# Side-chain swaps in a minibinder against a Pseudomonas SRPBCC family protein

The target is an SRPBCC family protein from Pseudomonas.

Target sequence: MVLVEYSAGLPCSADQAWKVLREFGGIADWHPAIVKSGIEGEAGILRVGAIRRLALADGAVLRERLTEFDDGGRGLAYVFEESPLPVDGYQARVRVDAVADLVDRCVVRWNARFEVREAGTEAEFEELVRRLIAQGHEGLEGVFRG

Starting binder sequence: SEEARREAEEALRRARERLAEFERSAPDAAGRAKYEELKRALDRYEEIIKRKPPGASRFKVAKLVIVVLKTEIEMLLQ

The predicted pose of the binder on its target:
Amino acid sequence: MVLVEYSAGLPCSADQAWKVLREFGGIADWHPAIVKSGIEGEAGILRVGAIRRLALADGAVLRERLTEFDDGGRGLAYVFEESPLPVDGYQARVRVDAVADLVDRCVVRWNARFEVREAGTEAEFEELVRRLIAQGHEGLEGVFRG
Amino acid sequence: SEEARREAEEALRRARERLAEFERSAPDAAGRAKYEELKRALDRYEEIIKRKPPGASRFKVAKLVIVVLKTEIEMLLQ
């Protein structure tokens, strides 16, 4: 079991961050590692069970299924539907929390968990996932920077 | 596999090219610290590719980390 937990702040309210993050198919708009993204199926309807299709810069395609969507709690979760990564049981979550007494700040909490298929590759896959999360968070910062 | 190894080696070559470009841009102290971190990470993944006969998963993850490192370098170049 590999577990990645990453939390970092944004210079915006939790609602402002969530407005961006709740657009499950819009991840290419802010994540620098993702060149194209969208929701598969009818008119891109967002609901639990919806699949986002992602294209990475190297041509890899990732399909992720939305498993939880908590609009009031500013959180969502997803799993791999189809992935080129040799991992199993991939589950990821993101949640946005307000910071007490700071209306123009929030904390985004990212986590992921999975099993590697090849024993001994845990550290490398942990680094991969952590760097992808951190890079996405940097992209989000860019949305609110200016 | 041999294909996964070649892909990781090509990714490494491209990432090192971008890192050299970043160094030539004469980064400030914070940028220099980023340079050293990225160089150490690329050096670590080079060792993985060269010294162990890793399975296909290890070549694949090494390639992917190197691509993510290259994207980070490109963000610093912007």
């Amino acid at each position: 079991m590999v577990l990645v937990e990453y939390s970092a702040g944004l210079p915006c309210s939790a609602d402002q961050a969530w407005k961006v993050l709740r657009e499950f198919g819009g991840i290419a708009d802010w994540h620098p590692a993702i060149v194209k993204s969208g929701i598969e199926g009818e008119a891109g309807i967002l609901r639990v069970g919806a699949i986002r299709r992602l294209a990475l810069a190297d041509g890899a395609v990732l399909r992720e299924r939305l498993t939880e969507f908590d609009d009031g709690g500013r959180g969502l979760a997803y799993v791999f539907e189809e992935s080129p990564l040799p991992v199993d049981g991939y589950q990821a979550r993101v949640r946005v929390d307000a910071v007490a007494d700071l209306v123009d700040r929030c904390v985004v909490r990212w986590n992921a968990r999975f099993e590697v298929r090849e024993a001994g590759t845990e550290a490398e896959f942990e680094e991969l996932v952590r760097r992808l999360i951190a890079q996405g968070h940097e992209g989000l910062e860019g949305v609110f920077r200016g | 596999s041999e294909e996964a190894r070649r892909e990781a080696e090509e990714a490494l070559r491209r990432a090192r090219e971008r890192l050299a470009e970043f160094e030539r841009s004469a980064p400030d102290a914070a940028g220099r610290a980023k340079y050293e971190e990225l160089k150490r990470a690329l050096d670590r993944y080079e060792e993985i590719i060269k010294r162990k006969p890793p399975g296909a998963s290890r070549f694949k993850v090494a390639k992917l980390v190197i691509v993510v490192l290259k994207t980070e370098i490109e963000m610093l170049l912007q």

All structures and binding effects described here were computed, and none has been checked by experiment.

## The acidic patch and the target's Arg131

The first mutant carried Y45K in the binder's second helix, where Tyr45 lay against the target's Glu124 and Glu127 and hydrogen-bonded to the latter. Predicted binding was reduced. Lysine formed a salt bridge with Glu127, but the binder's Arg44 lost its own, and its Ile48 left Glu124. The new charge may simply have displaced an existing pair while giving up the ring's packing.

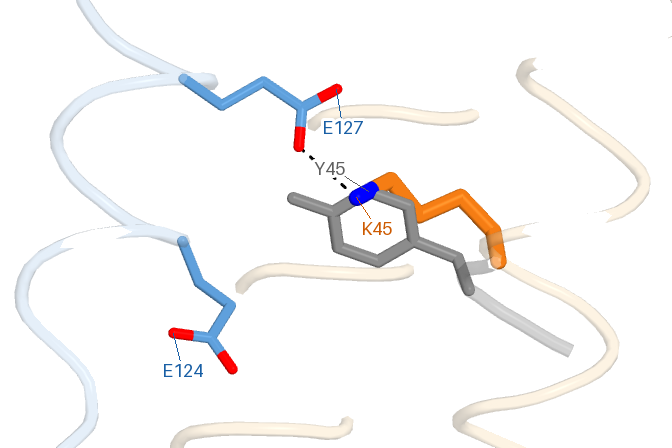
Y45K beside the target's Glu124 and Glu127, with the old side chain gray, the new one orange and target residues blue. Here and below, any dashes link polar atoms that lie close in one sampled model; the text goes by what most predictions agree on, which may be fewer bonds.

In the binder's third helix, E72T replaced a glutamate that paired with the target's Arg131. This swap lowered predicted binding. Threonine hydrogen-bonded to the target's Gln135 instead, probably a poor trade for the charge pair, and the binder's Leu64 and Thr71 lost some packing.

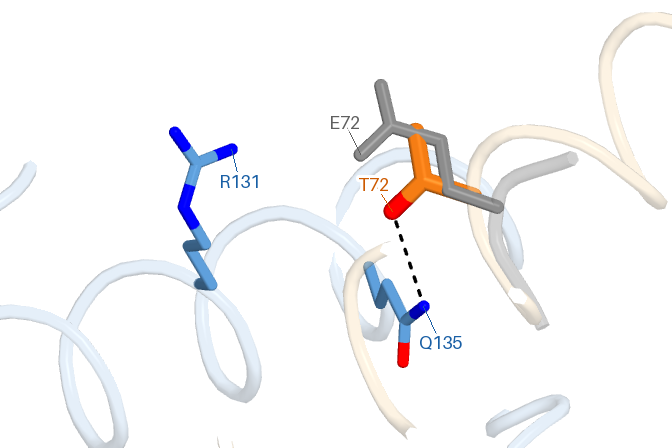
E72T with the target's Arg131 and Gln135.

Y45R and I48K together replaced the binder's tyrosine and an isoleucine that also touched the target's Glu124. Predicted binding was essentially unchanged, and neither swap was kept. Both new side chains formed salt bridges with Glu124, which may have offset the lost packing. Tyrosine was thus replaceable, at least in this combination.

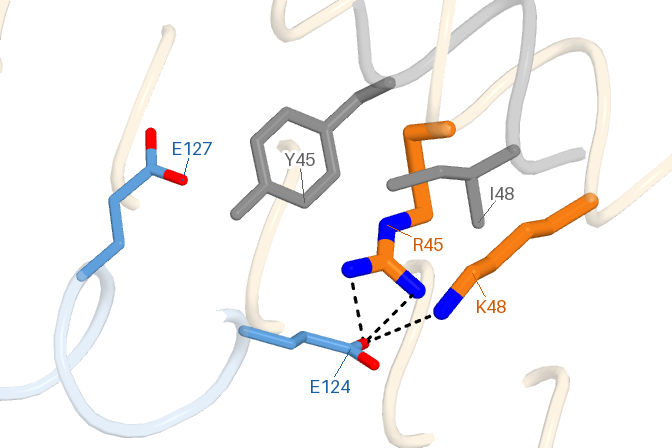
Y45R and I48K near the target's Glu124 and Glu127.

## The loop at Asp58 and the contacts around it

K63E reversed the charge of a third-helix lysine that formed a salt bridge with the target's Asp58. Predicted binding stayed about the same, and Lys63 was retained. Although two negative charges now sat close together, little seemed to depend on this pair, perhaps because water screened it.

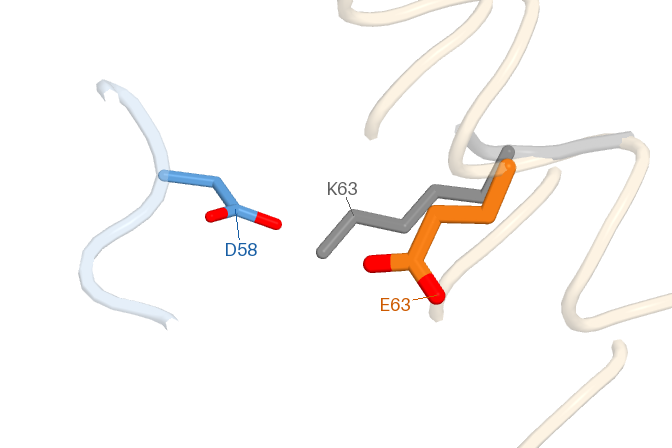
K63E opposite the target's Asp58.

The next mutant combined Y45K, at the acidic patch, with L64H, at a third-helix leucine resting on the target's Leu85 and Leu128. Predicted binding fell. Histidine touched both leucines, while Lys45 again paired with the target's Glu127 at the apparent expense of the binder's Arg44. Since Y45K was unfavorable alone, the histidine's own effect remained unclear.

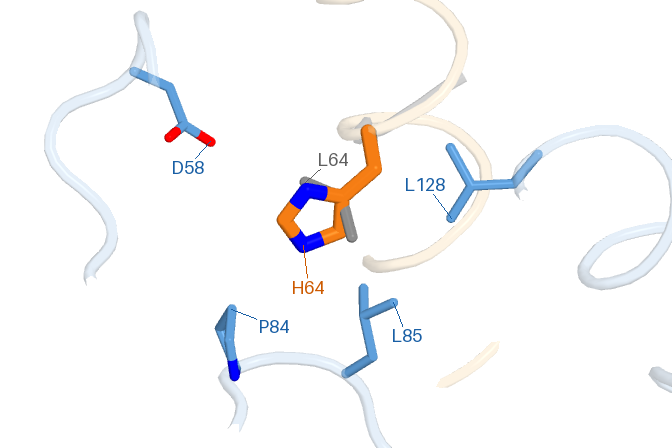
L64H among the target's Asp58, Pro84, Leu85 and Leu128.

## Along the target's helix

A41H and L69I changed two binder residues facing the target's Arg131: Ala41, in the second helix, grazed it, and Leu69, in the third, leaned on it. The pair reduced predicted binding. Both replacements touched Arg131, and histidine added a hydrogen bond, but the binder's Ile48 and Leu64 lost contacts elsewhere. The new shapes may have disturbed how the two helices sat on the target.

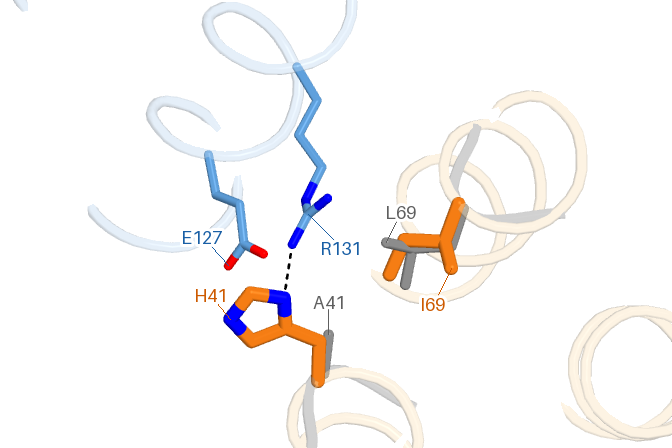
A41H and L69I near the target's Glu127 and Arg131.

R58N and T71S altered opposite ends of the third helix. The binder's Arg58 had hydrogen-bonded to the target's Gly120 backbone, touched Thr121 and paired with Glu124, while the binder's Thr71 met the target's Pro32 and Gln135. Predicted binding dropped sharply. The binder settled in a different position, with asparagine only brushing the target's Glu118 and serine meeting Ala33 and hydrogen-bonding to Gln135. Losing the arginine's reach was a plausible cause, though neither swap was tested alone.

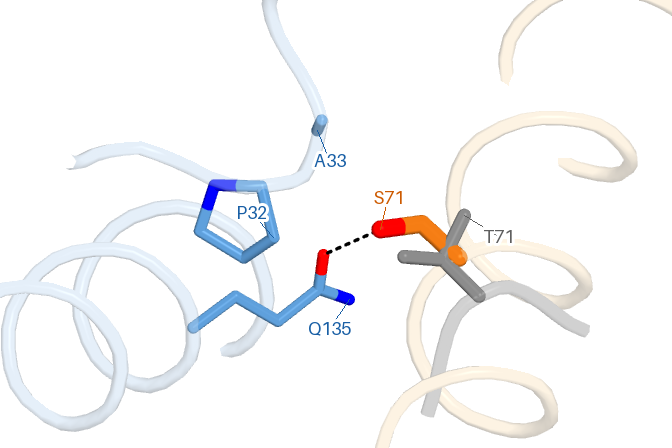
T71S with the target's Pro32, Ala33 and Gln135.

## Loops flanking the binder's third helix

K60I replaced a third-helix lysine that had no consistent contact with the target. Predicted binding improved, and this mutant became the running best. Isoleucine rested against the target's Pro86. A compact hydrocarbon side chain probably suited the nonpolar proline ring better than a flexible, charged one.

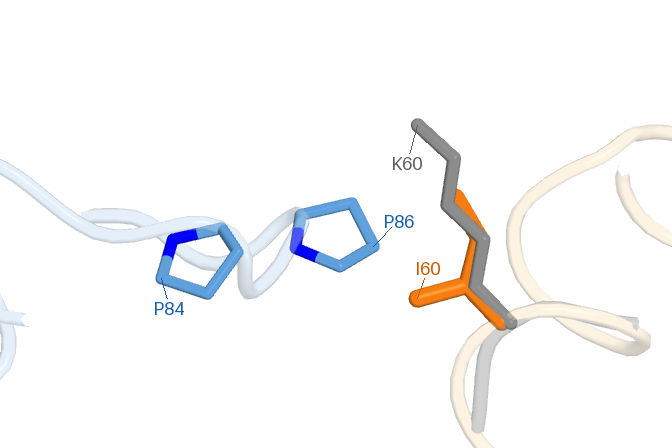
K60I beside the target's Pro84 and Pro86.

With Ile60 in place, R44A and M75R were tried together. The binder's Arg44 had paired with the target's Glu127 while lying near the similarly charged Arg131, and the binder's Met75 had touched the target's Pro32 and Glu138. The result was weaker predicted binding. Arg75 kept the proline contact and formed a salt bridge with Glu138, but Ala44 was out of reach of the target. The new pair apparently failed to repay what the two swaps gave up.

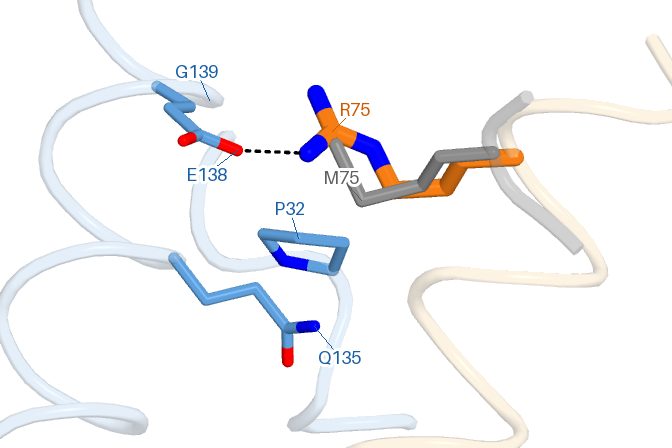
M75R near the target's Pro32, Gln135, Glu138 and Gly139.

A56K lengthened an alanine at the start of the third helix that just reached the target's Glu118. With improved predicted binding, this mutant took over as the running best, carrying Ile60 and Lys56. Lysine also made only glancing contact with Glu118. Farther away, the binder's Glu37 gained a salt bridge with the target's Arg131, while several other contacts disappeared. General attraction to the acidic surface may have helped, but the contacts offered no clear explanation.

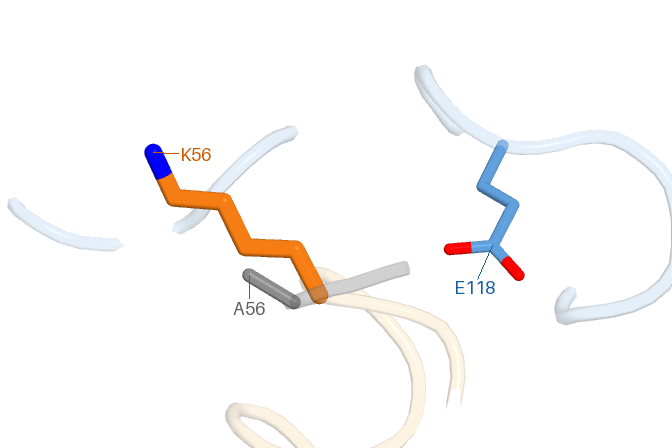
A56K next to the target's Glu118.

## The middle of the interface

E72L put a hydrophobic residue in place of the binder glutamate paired with the target's Arg131. Predicted binding was greatly reduced. Leucine merely skimmed the target's Gln135 and Glu138, and the binder's Glu37 also lost its bridge to Arg131. Taken with E72T, this suggested that the polar surroundings favored a charged side chain and suited a greasy one least.

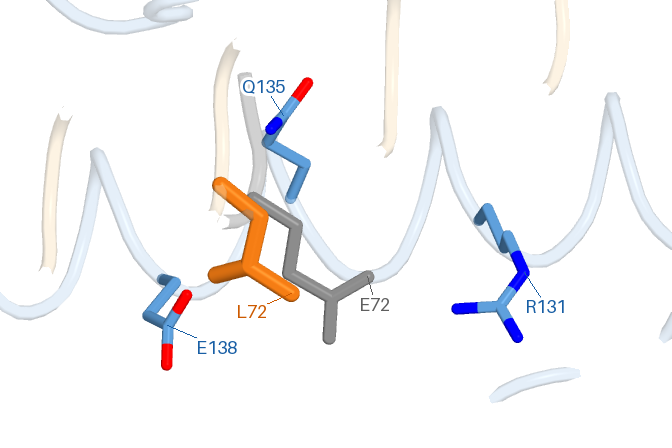
E72L among the target's Arg131, Gln135 and Glu138.

A41V enlarged the binder alanine at the fringe of the target's Glu127 and Arg131, while V68A trimmed a third-helix valine nestled against the target's Arg131 and Leu132. Predicted binding declined. Val41 still made little contact, and Ala68 kept the backbone hydrogen bond to the target's Gln135 but lost the valine's packing. That gap was the likelier cause, although the swaps were not separated.

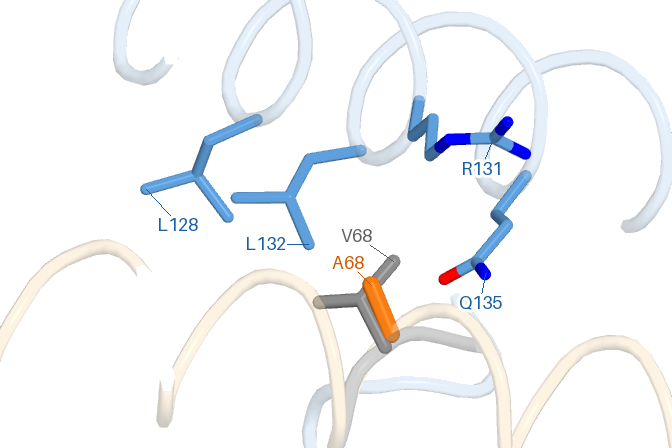
V68A with the target's Leu128, Arg131, Leu132 and Gln135.

V61I added one carbon to a third-helix valine seated among the target's Glu124, Phe125 and Leu128. Even this modest swap reduced predicted binding. Isoleucine touched the same residues, but the binder's Ser57 lost contact with Phe125. The site may already have been full, so that extra bulk nudged a neighbor away.

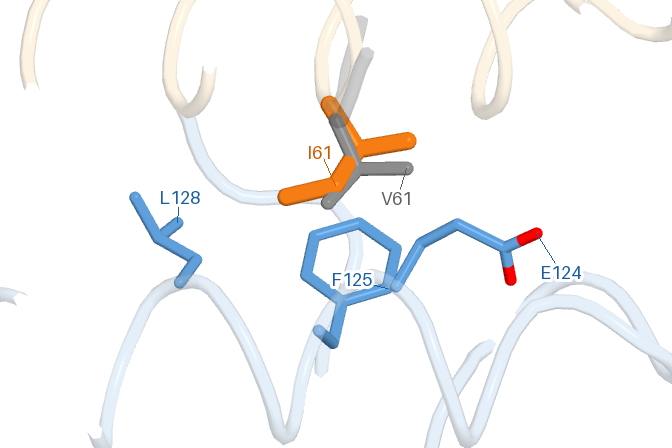
V61I against the target's Glu124, Phe125 and Leu128.

V61A and T71A shortened both that valine and the binder threonine touching the target's Pro32 and Gln135. A large loss of predicted binding followed. Ala61 no longer reached the target's Leu128, and Ala71 met Ala33 in place of its former partners. Packing had thinned at two points along the helix, and either or both could have mattered.

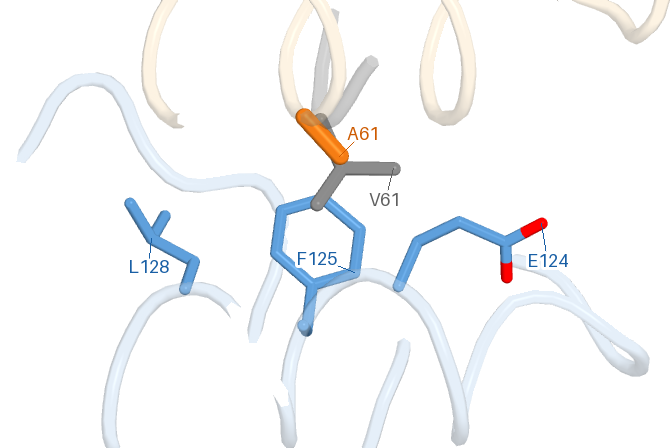
V61A facing the target's Glu124, Phe125 and Leu128.

## The surface around the target's Leu85 and Pro86

S57D and L64Y came together in the third helix. The binder's Ser57 had touched the target's Pro86, Glu118 and Phe125, with a backbone hydrogen bond to Glu118, and the binder's Leu64 had rested on the target's Leu85 and Leu128. Predicted binding improved, so both swaps joined Ile60 and Lys56 in the running best.

Asp57 preserved the serine's contacts, despite bringing a negative charge near Glu118. Tyr64 kept both leucine contacts, reached the target's Pro84 and hydrogen-bonded to its Asp58. A ring with a polar tip plausibly suited this nonpolar patch with an acidic rim, but neither swap could be credited alone. The binder's Glu72 also lost its bridge to the target's Arg131, so that pair was evidently not essential here.

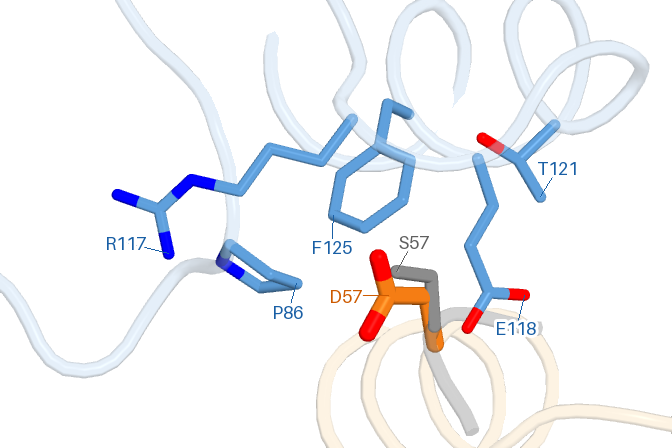
S57D with the target's Pro86, Arg117, Glu118, Thr121 and Phe125.

## Around the target's Leu128

V65M lengthened a third-helix valine that touched the target's Leu128. Predicted binding fell steeply. Methionine spread across the target's Glu127, Leu128 and Arg131, and the binder's Glu72 regained its salt bridge, but the binder's Tyr45 and Ile48 both lost their packing against the target's Glu124. The longer side chain may have wedged the second helix away.

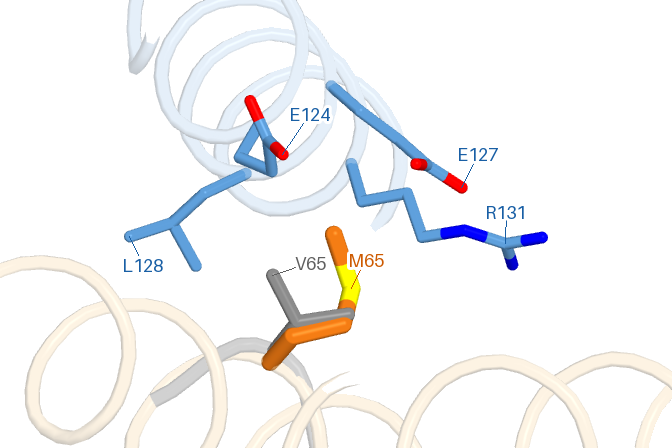
V65M among the target's Glu124, Glu127, Leu128 and Arg131.

V68I enlarged the binder valine lying against the target's Arg131 and Leu132. Predicted binding was reduced. Isoleucine kept both contacts and the backbone hydrogen bond to the target's Gln135, leaving no visible cause. Together with the mutant containing V68A, it hinted that valine was about the size this site could use.

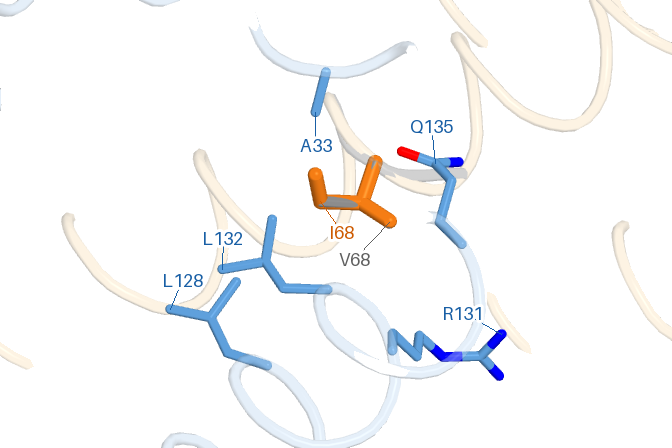
V68I with the target's Ala33, Leu128, Arg131, Leu132 and Gln135.

Another mutant paired V65M, at the contact with the target's Leu128, with V67I, at a third-helix valine lacking any regular target partner. Predicted binding decreased, though less severely than with V65M alone. Ile67 reached the target's Asp58, and the binder's Tyr64 gained contacts with the target's Leu56 and Asp58, perhaps softening the loss. The second helix again lost its packing against the target's Glu124.

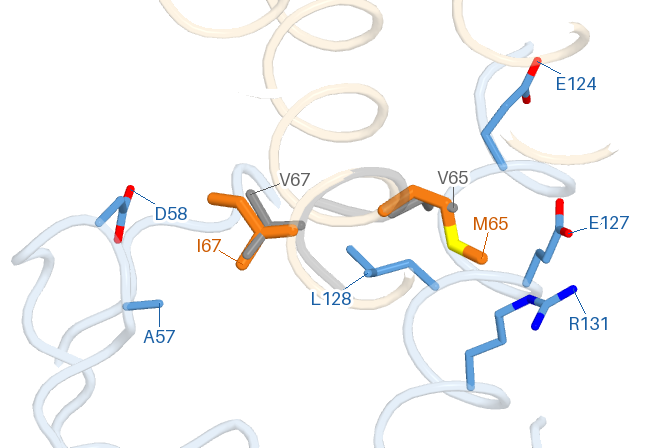
V65M and V67I near the target's Asp58, Glu124, Glu127, Leu128 and Arg131.

R14K, at a first-helix arginine that did not engage the target, was also combined with V65M beside the target's Leu128. This mutant had lower predicted binding than the running best. Lys14 made no lasting contact, and methionine once more appeared to pull the binder's Tyr45 and Ile48 off the target's Glu124. The contacts did not explain why the loss was smaller than with V65M alone.

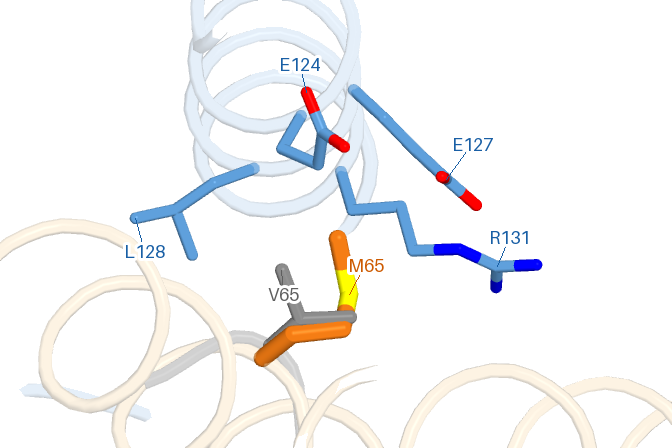
V65M beside the target's Glu124, Glu127, Leu128 and Arg131.

## What this target wants from a binder

The best design overall carried A56K, S57D, K60I and L64Y. Its predicted binding was greatly improved over the start, and its interface was modeled with confidence.

Final binder sequence: SEEARREAEEALRRARERLAEFERSAPDAAGRAKYEELKRALDRYEEIIKRKPPGKDRFIVAKYVIVVLKTEIEMLLQ

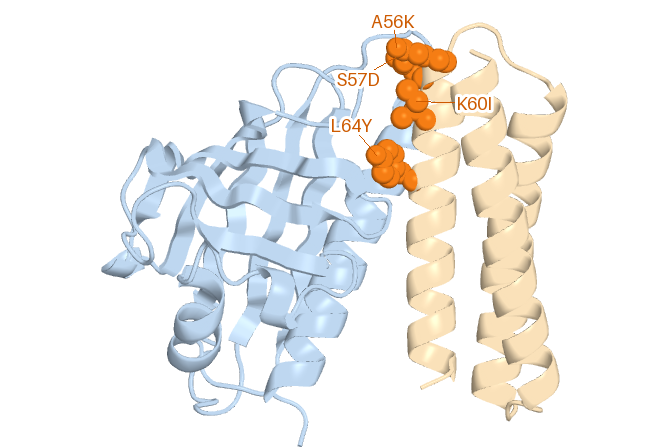
The final complex, with the target pale blue, the binder pale orange and side chains that differ from the start as orange spheres.

The predictions favored a binder whose third helix carried most of the interface, with compact valines at positions 61, 65 and 68 facing the target's Phe125, Leu128 and Leu132. Room to grow lay toward the target's Pro84 to Pro86 loop, where isoleucine suited binder position 60, and tyrosine at 64 was favored in combination with aspartate at 57. Lysine was preferred to alanine at 56, for uncertain reasons.

Around this core, the models favored keeping the binder's Arg58, Tyr45 and Arg44 against the target's Glu124 and Glu127, and the binder's Thr71 and Met75 near the target's Pro32, although most of that evidence came from paired swaps. Glutamate was preferred at binder position 72, while 63 tolerated either charge.

The changes to avoid, by these predictions, were enlarging the central valines, trimming the side chains that seated the third helix, and putting leucine in the polar site at 72. A new contact or salt bridge often brought no predicted gain when neighboring residues lost theirs.